# Side-chain swaps in a minibinder against nitrogen regulatory protein PII

A cysteine flanked by two glycines sits at the centre of the site studied here on nitrogen regulatory protein PII. The binder is a 78-residue miniprotein. All structures and binding outcomes are computed predictions, with no affinity measurements behind them.

Target sequence: MKKVECILRPGKLEEVKDALSRFGVKGMTVYQVMGCGLQGGRKEVYRGTELTINLLPKIKMEIVVADKDADEIVAIITKTAKTGQIGDGKIFISPVENVVRIRTGESAESAI

Starting binder: ETIIERVRRIFREEGVPVKIAFDKERGEADVYVGMNGSKRSYRRAYRGVDRLFREARDPDDKLILIAALISLEYLISQ

This is the structural model for those sequences.
């Protein structure tokens, strides 16, 4: 199983949510993050370093998927969320050892 | 232990979600800090990251730490 954590523009949340729901994703956790993107050189100086600073609120969406679905889930998110401009966000993928549904005690893929 | 791992530990100890990405070839750092934390947690995380920054010598490490500091300064000020 994989945890997929995606950072999205706030305006892309509903479209990504709908696309993932059509694929069959049921449970997701969503919350706001403050995103700071930095690259060297140029416009501003912070603590003696010249930087370009992009500080914007973003949305983080977390889902757990079966290993076999992870590549297609990433493709769906990428296609749906992409504008081609800086600040489109990032997708973080990590392994999940197990999942347990509290209501039923189901585990692993049956608990997703 | 990498600087990213040290920053993750600081945020975890304060219960504040964080994601960090660094692109070495482009010299780009991205830090995403959960906005549902308390001012106290943000101030504590800030002190920890600030200490790491004052000790840091690697320019890439400094860039990552600055991204975290800017995010936390904003959240503290809200």
């Amino acid at each position: 199983m994989k945890k997929v954590e995606c950072i999205l523009r706030p305006g892309k949340l509903e479209e990504v949510k709908d696309a993932l729901s059509r694929f069959g994703v049921k449970g997701m956790t969503v919350y706001q993050v403050m995103g700071c993107g930095l690259q060297g050189g140029r416009k501003e100086v912070y603590r003696g370093t010249e930087l370009t600073i992009n500080l914007l609120p973003k949305i983080k969406m977390e889902i757990v998927v079966a290993d076999k679905d992870a590549d297609e889930i990433v493709a769906i998110i990428t296609k749906t969320a992409k504008t081609g401009q800086i600040g489109d966000g990032k997708i973080f993928i990590s392994p999940v050892e197990n999942v347990v549904r509290i209501r039923t005690g189901e585990s692993a893929e049956s608990a997703i | 232990e990498t600087i990213i791992e040290r920053v993750r530990r600081i945020f975890r100890e304060e219960g504040v979600p964080v994601k960090i990405a660094f692109d070495k070839e482009r010299g780009e750092a991205d830090v995403y800090v959960g906005m549902n934390g308390s001012k106290r947690s943000y101030r504590r995380a800030y002190r920890g990251v600030d200490r790491l920054f004052r000790e840091a010598r690697d320019p890439d490490d400094k860039l990552i730490l600055i991204a975290a500091l800017i995010s936390l300064e904003y959240l503290i000020s809200q």

The binder's second strand pairs with the target strand that carries this cysteine, C36, through backbone hydrogen bonds to Q32, M34, C36 and L38. Its first strand lies over target E5, K90 and F92. Its third helix covers target M34, L38, Y46, L51, I53 and L55, and its second helix meets target R47. Each design is made from, and compared with, the template, meaning the best design so far.

1. G34D is expected to help. The glycine, on the binder's second strand, only grazes target Y31, Q32 and V33, whereas the aspartate forms a salt bridge with target K60. Placing a carboxylate beside this lysine plausibly outweighs the loss of contact between binder P17 and target Y31. This design becomes the template.

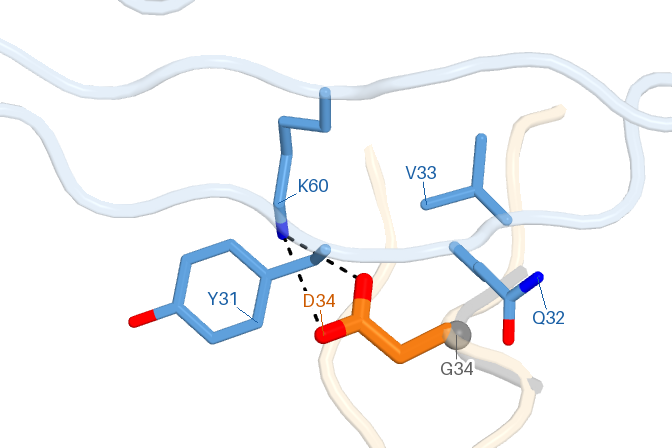
G34D is shown with target Y31, Q32, V33 and K60, with the old side chain gray, the new one orange and target residues blue, as in all close-ups. Here and below, any dashes link polar atoms that lie close in one sampled model; a bond that most other predictions lack is treated as absent in the text.

2. E28D, Y32K and M35S together send computed binding sharply down, leaving no reliable pose. In the template, E28 hydrogen-bonds to target Q39, Y32 lies against target I7, V33, G35 and F92, and M35 rests on target residues 32 to 34. The swaps shorten two side chains and put a charge in a largely nonpolar patch. Lost packing is a likely cause, but no one swap can be blamed, and the template is kept.

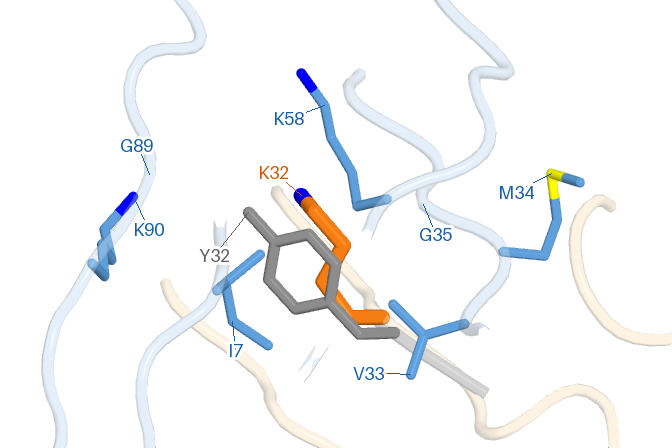
Y32K is shown with target I7, V33, M34, G35, K58, G89 and K90.

3. I20V is predicted to be harmless. Both residues, on the first strand, make only marginal contact with target F92, so removing a methyl group changes little at the interface. With no gain, the template retains isoleucine.

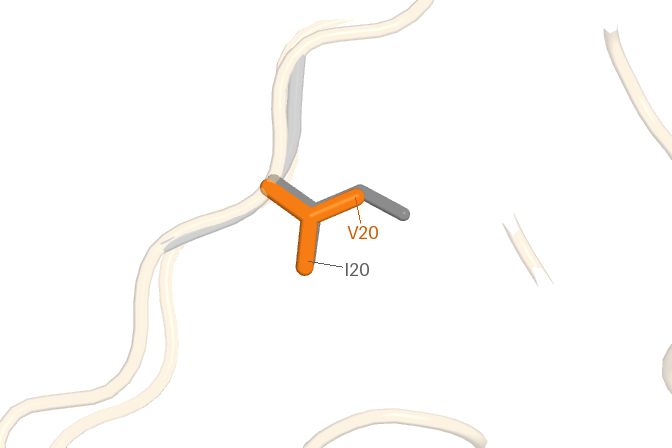
I20V is shown, with no target residue near enough to draw.

4. P17I is expected to hurt badly. The proline sits in the loop before the first strand and only brushes target K60, and the variant cannot be placed on the target with confidence. So slight a contact does not explain the result. Proline restricts the backbone and may help position the strand that follows. It stays in the template.

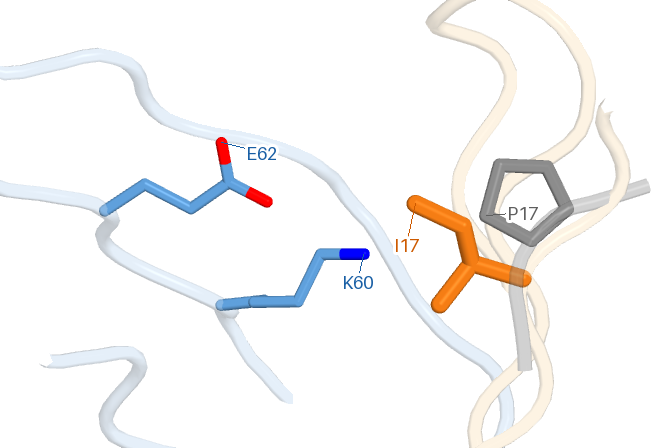
P17I, overlaid on the earlier design's pose, is shown with target K60 and E62.

5. R40E leaves computed binding about level. Neither residue at this position on the second helix keeps a steady contact with the target, which probably explains why a full charge reversal is tolerated. The swap is not carried forward.

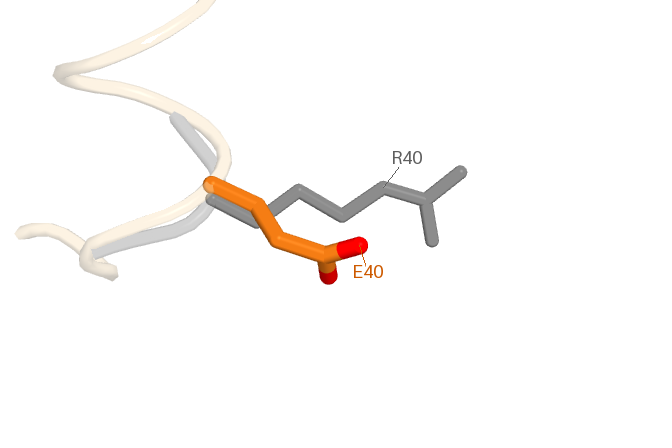
R40E is shown, with no target residue within drawing range.

6. F53Y is expected neither to help nor to hurt. Either ring, projecting from the second helix, lies against target R47, and the added hydroxyl gains no hydrogen bond to the target. Elsewhere, binder E28 loses its hydrogen bond to target Q39 at no evident cost. The template is unchanged.

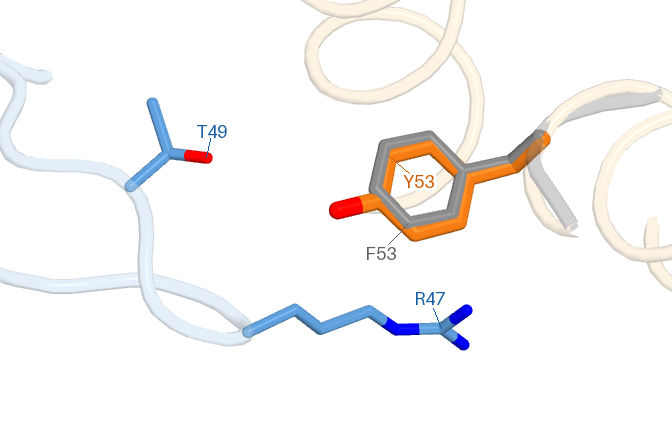
F53Y is shown beside target R47 and T49.

7. E28K makes little difference to computed binding. The glutamate on the second strand touches and hydrogen-bonds to target Q39, while the lysine gives this up and comes near the like charge of target K90. New packing of binder D30 on target K90 and binder I70 on target L38 may compensate, or the Q39 bond may simply matter little. The template keeps E28.

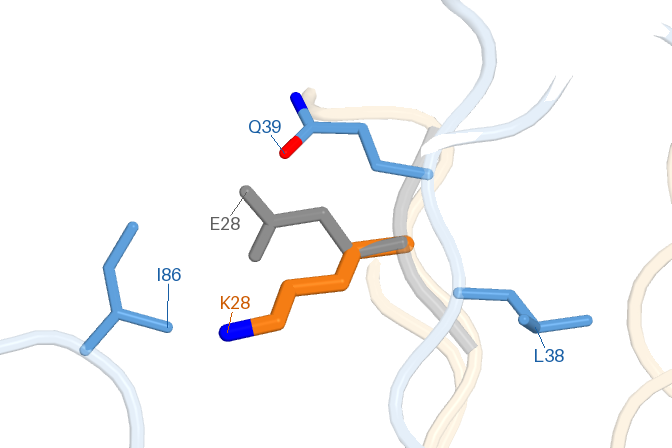
E28K is shown with target L38, Q39 and I86.

8. V31A, D34G and L63R in combination are predicted to be very harmful. In the template, V31 pairs through its backbone with target C36, D34 bridges to target K60, and L63 on the third helix contacts target L38 and L51. The variant has no dependable pose. Alanine can still make backbone bonds, but its smaller side chain may support the strand less well. The three effects cannot be separated here, and the design is set aside.

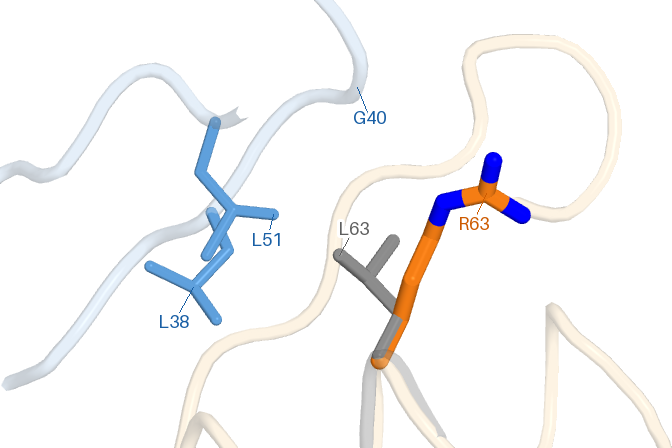
L63R, superposed on the earlier design's pose, is shown with target L38, G40 and L51.

9. L69R is predicted to be harmless. The leucine on the third helix lightly touches target Y46 and R47, and the arginine has no steady partner. Binder Y46, D50 and F53 all lose their contacts with target R47, perhaps through repulsion between the arginines, while binder I70 gains contact with target L38. The level outcome suggests that the R47 contacts are dispensable. The template stands.

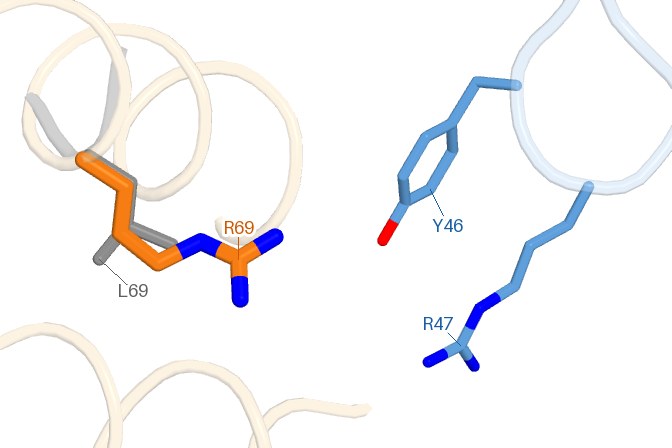
L69R is shown next to target Y46 and R47.

10. With A29I, computed binding goes down steeply. The alanine on the second strand forms a backbone hydrogen bond with target L38, but the isoleucine variant yields no trustworthy pose. A bulky, branched side chain may crowd this junction and prevent the strands from pairing. Alanine is retained.

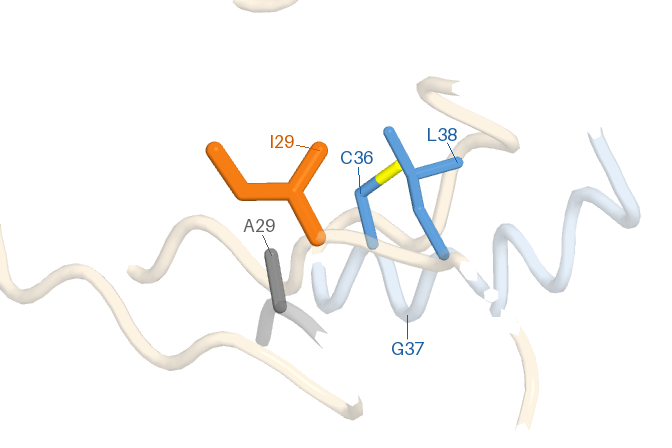
A29I, placed on the earlier design's pose, is shown with target C36, G37 and L38.

11. L69E, I70A and E73S together are expected to hurt. On the third helix, E69 turns a faint contact into a salt bridge with target R47. However, I70 packs against target C36, Y46, I53 and L55, whereas A70 scarcely reaches C36 and L55, and S73 loses the glutamate's hydrogen bond and packing with target Y46. Binder A67 gains contact with target C36, and binder Y46 loses its bond to target R47. The new salt bridge apparently cannot make up for the thinner packing, and the template is kept.

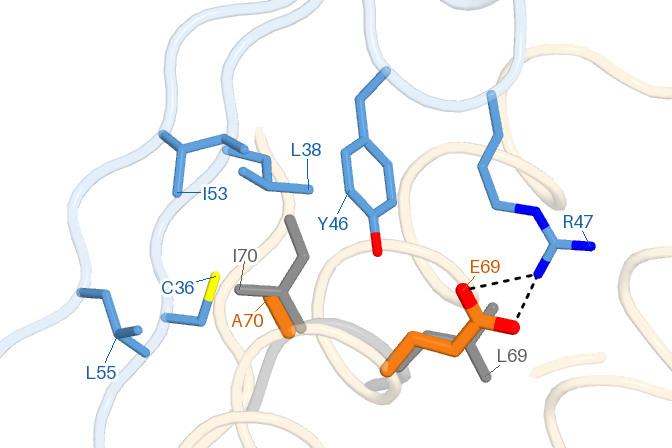
I70A and L69E are shown with target C36, L38, Y46, R47, I53 and L55.

12. Y32R, F53L and L75A as a set are predicted to be severely harmful, and no confident pose remains. They remove the tyrosine ring from the target patch around I7 and F92, the phenyl ring from target R47, and the leucine from target M34. As in design 2, a positive charge replaces Y32 near target K58 and K90. That makes position 32 a suspect, although neither design isolates it. None of the swaps is kept.

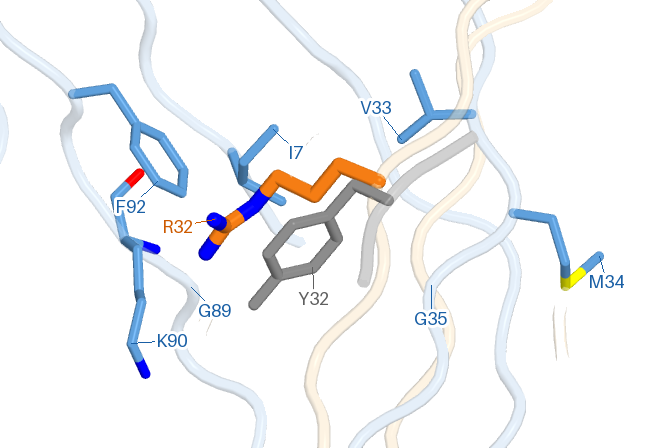
Y32R, laid over the earlier design's pose, is shown with target I7, V33, M34, G35, G89, K90 and F92.

13. With K19L, L63R and S71A, computed binding goes up. On the first strand, the lysine touches target F92 and forms a salt bridge with target E5. The leucine gives up that bridge but packs more broadly, on E5, I7, K60 and F92. R63 largely withdraws from target L38 and L51, and A71, like the serine, only skims target M34, C36 and L55. Binder Y32 gains contact with target K58, while binder D34 loses its bridge to target K60. The wider packing of L19 is a plausible source of the gain, though it is not tested alone. All three swaps enter the new template.

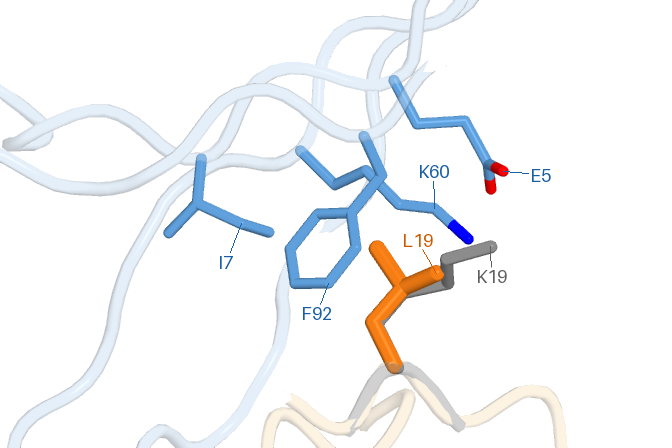
K19L is shown with target E5, I7, K60 and F92.

14. I70V is predicted to be harmless. Unlike the alanine in design 11, valine still reaches target C36, Y46, I53 and L55, so it seems large enough for this hydrophobic patch. The bridge from binder D34 to target K60 returns, and binder E28 loses its bond to target Q39. The template keeps isoleucine.

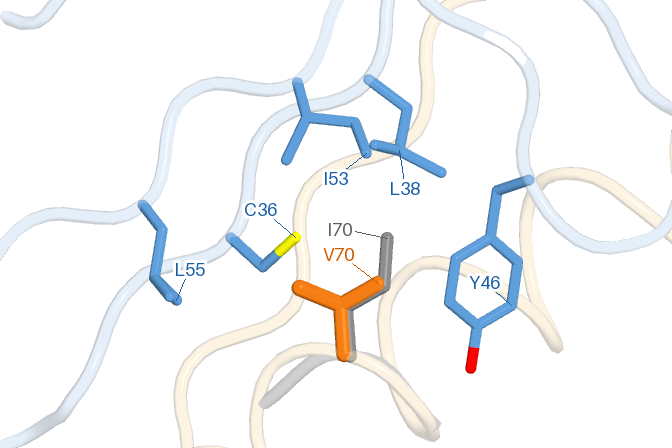
I70V is shown with target C36, L38, Y46, I53 and L55.

15. A29S, A67M and I70R jointly leave computed binding about where it was. S29 preserves the backbone bond with target L38 and adds packing there and a hydrogen bond to target Q39. M67 extends the alanine's contacts with target C36 and L38 to G37. R70 gives up target C36 and L55, but still lies along Y46 and I53 and forms a salt bridge with E44. Nearby contacts also shift, with binder F22 gaining target L38 and binder I66 losing it. Gains and losses appear to cancel, and the template is unchanged.

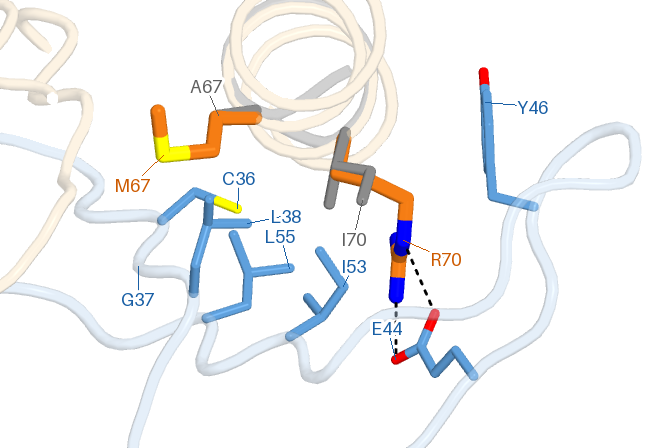
I70R and A67M are shown with target C36, G37, L38, E44, Y46, I53 and L55.

16. A71V is expected to have little effect. The larger side chain on the third helix turns light contacts with target M34 and C36 into firm packing, and binder D34 regains target K60. However, binder L75 loses target M34 and binder Y32 loses target V33, so packing seems to be redistributed without a net gain. The swap is not adopted.

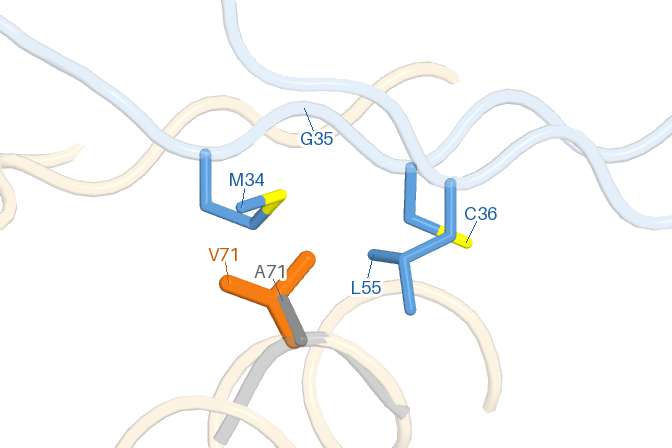
A71V is shown with target M34, G35, C36 and L55.

17. A21S, E28Y and V33I together are predicted to be harmless. On the binder's strands, S21 rests on target K90 and F92 as alanine does, and Y28 touches target Q39 without the glutamate's hydrogen bond. I33 keeps the backbone bond to target M34. The strand pairing survives, probably explaining the level result, and the template stays.

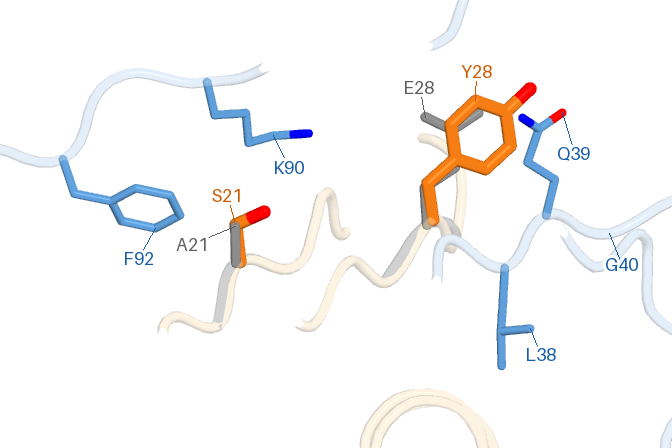
A21S and E28Y are shown with target L38, Q39, G40, K90 and F92.

The best design overall is design 13, which carries K19L, G34D, L63R and S71A. Its computed binding is above that of the starting binder, and its interface is predicted with confidence.

Final binder: ETIIERVRRIFREEGVPVLIAFDKERGEADVYVDMNGSKRSYRRAYRGVDRLFREARDPDDKRILIAALIALEYLISQ

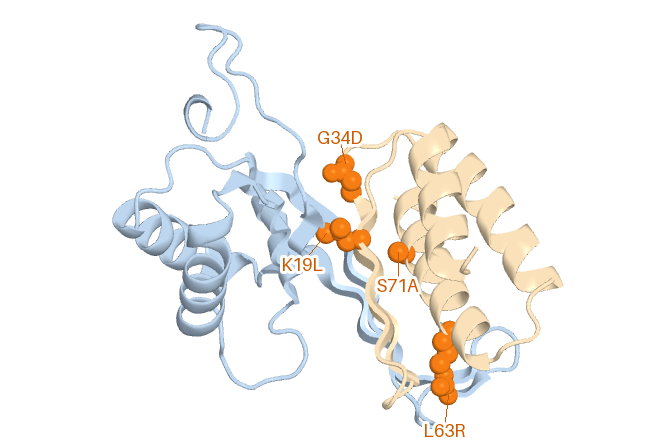
The final complex is shown with the target pale blue, the binder pale orange and the side chains that differ from the start as orange spheres.

For this target, the predictions favor a binder strand paired with target residues 32 to 38 through binder positions 29, 31, 33 and 35, with nonpolar packing on both sides. Position 29 suits a small side chain, alanine or serine. On one side, L19 and Y32 cover target I7 and F92. On the other, binder I66, I70, Y74 and L75 cover the surface formed by target M34, C36, L38, Y46, I53 and L55. Position 70 appears to need enough length to reach that surface, which isoleucine, valine and, alongside other swaps, arginine provide. Aspartate is favored over glycine at 34, although its bridge to target K60 comes and goes. Contacts with target Q39 and R47 seem less important.

The predictions most clearly disfavor isoleucine in place of P17 or A29. Evidence from combined swaps also argues against a positive charge at 32 and against shortening 70 and 73 together. V31 is worth keeping too, since the other two residues introduced in design 8, G34 and R63, each occur in designs that keep their predicted pose.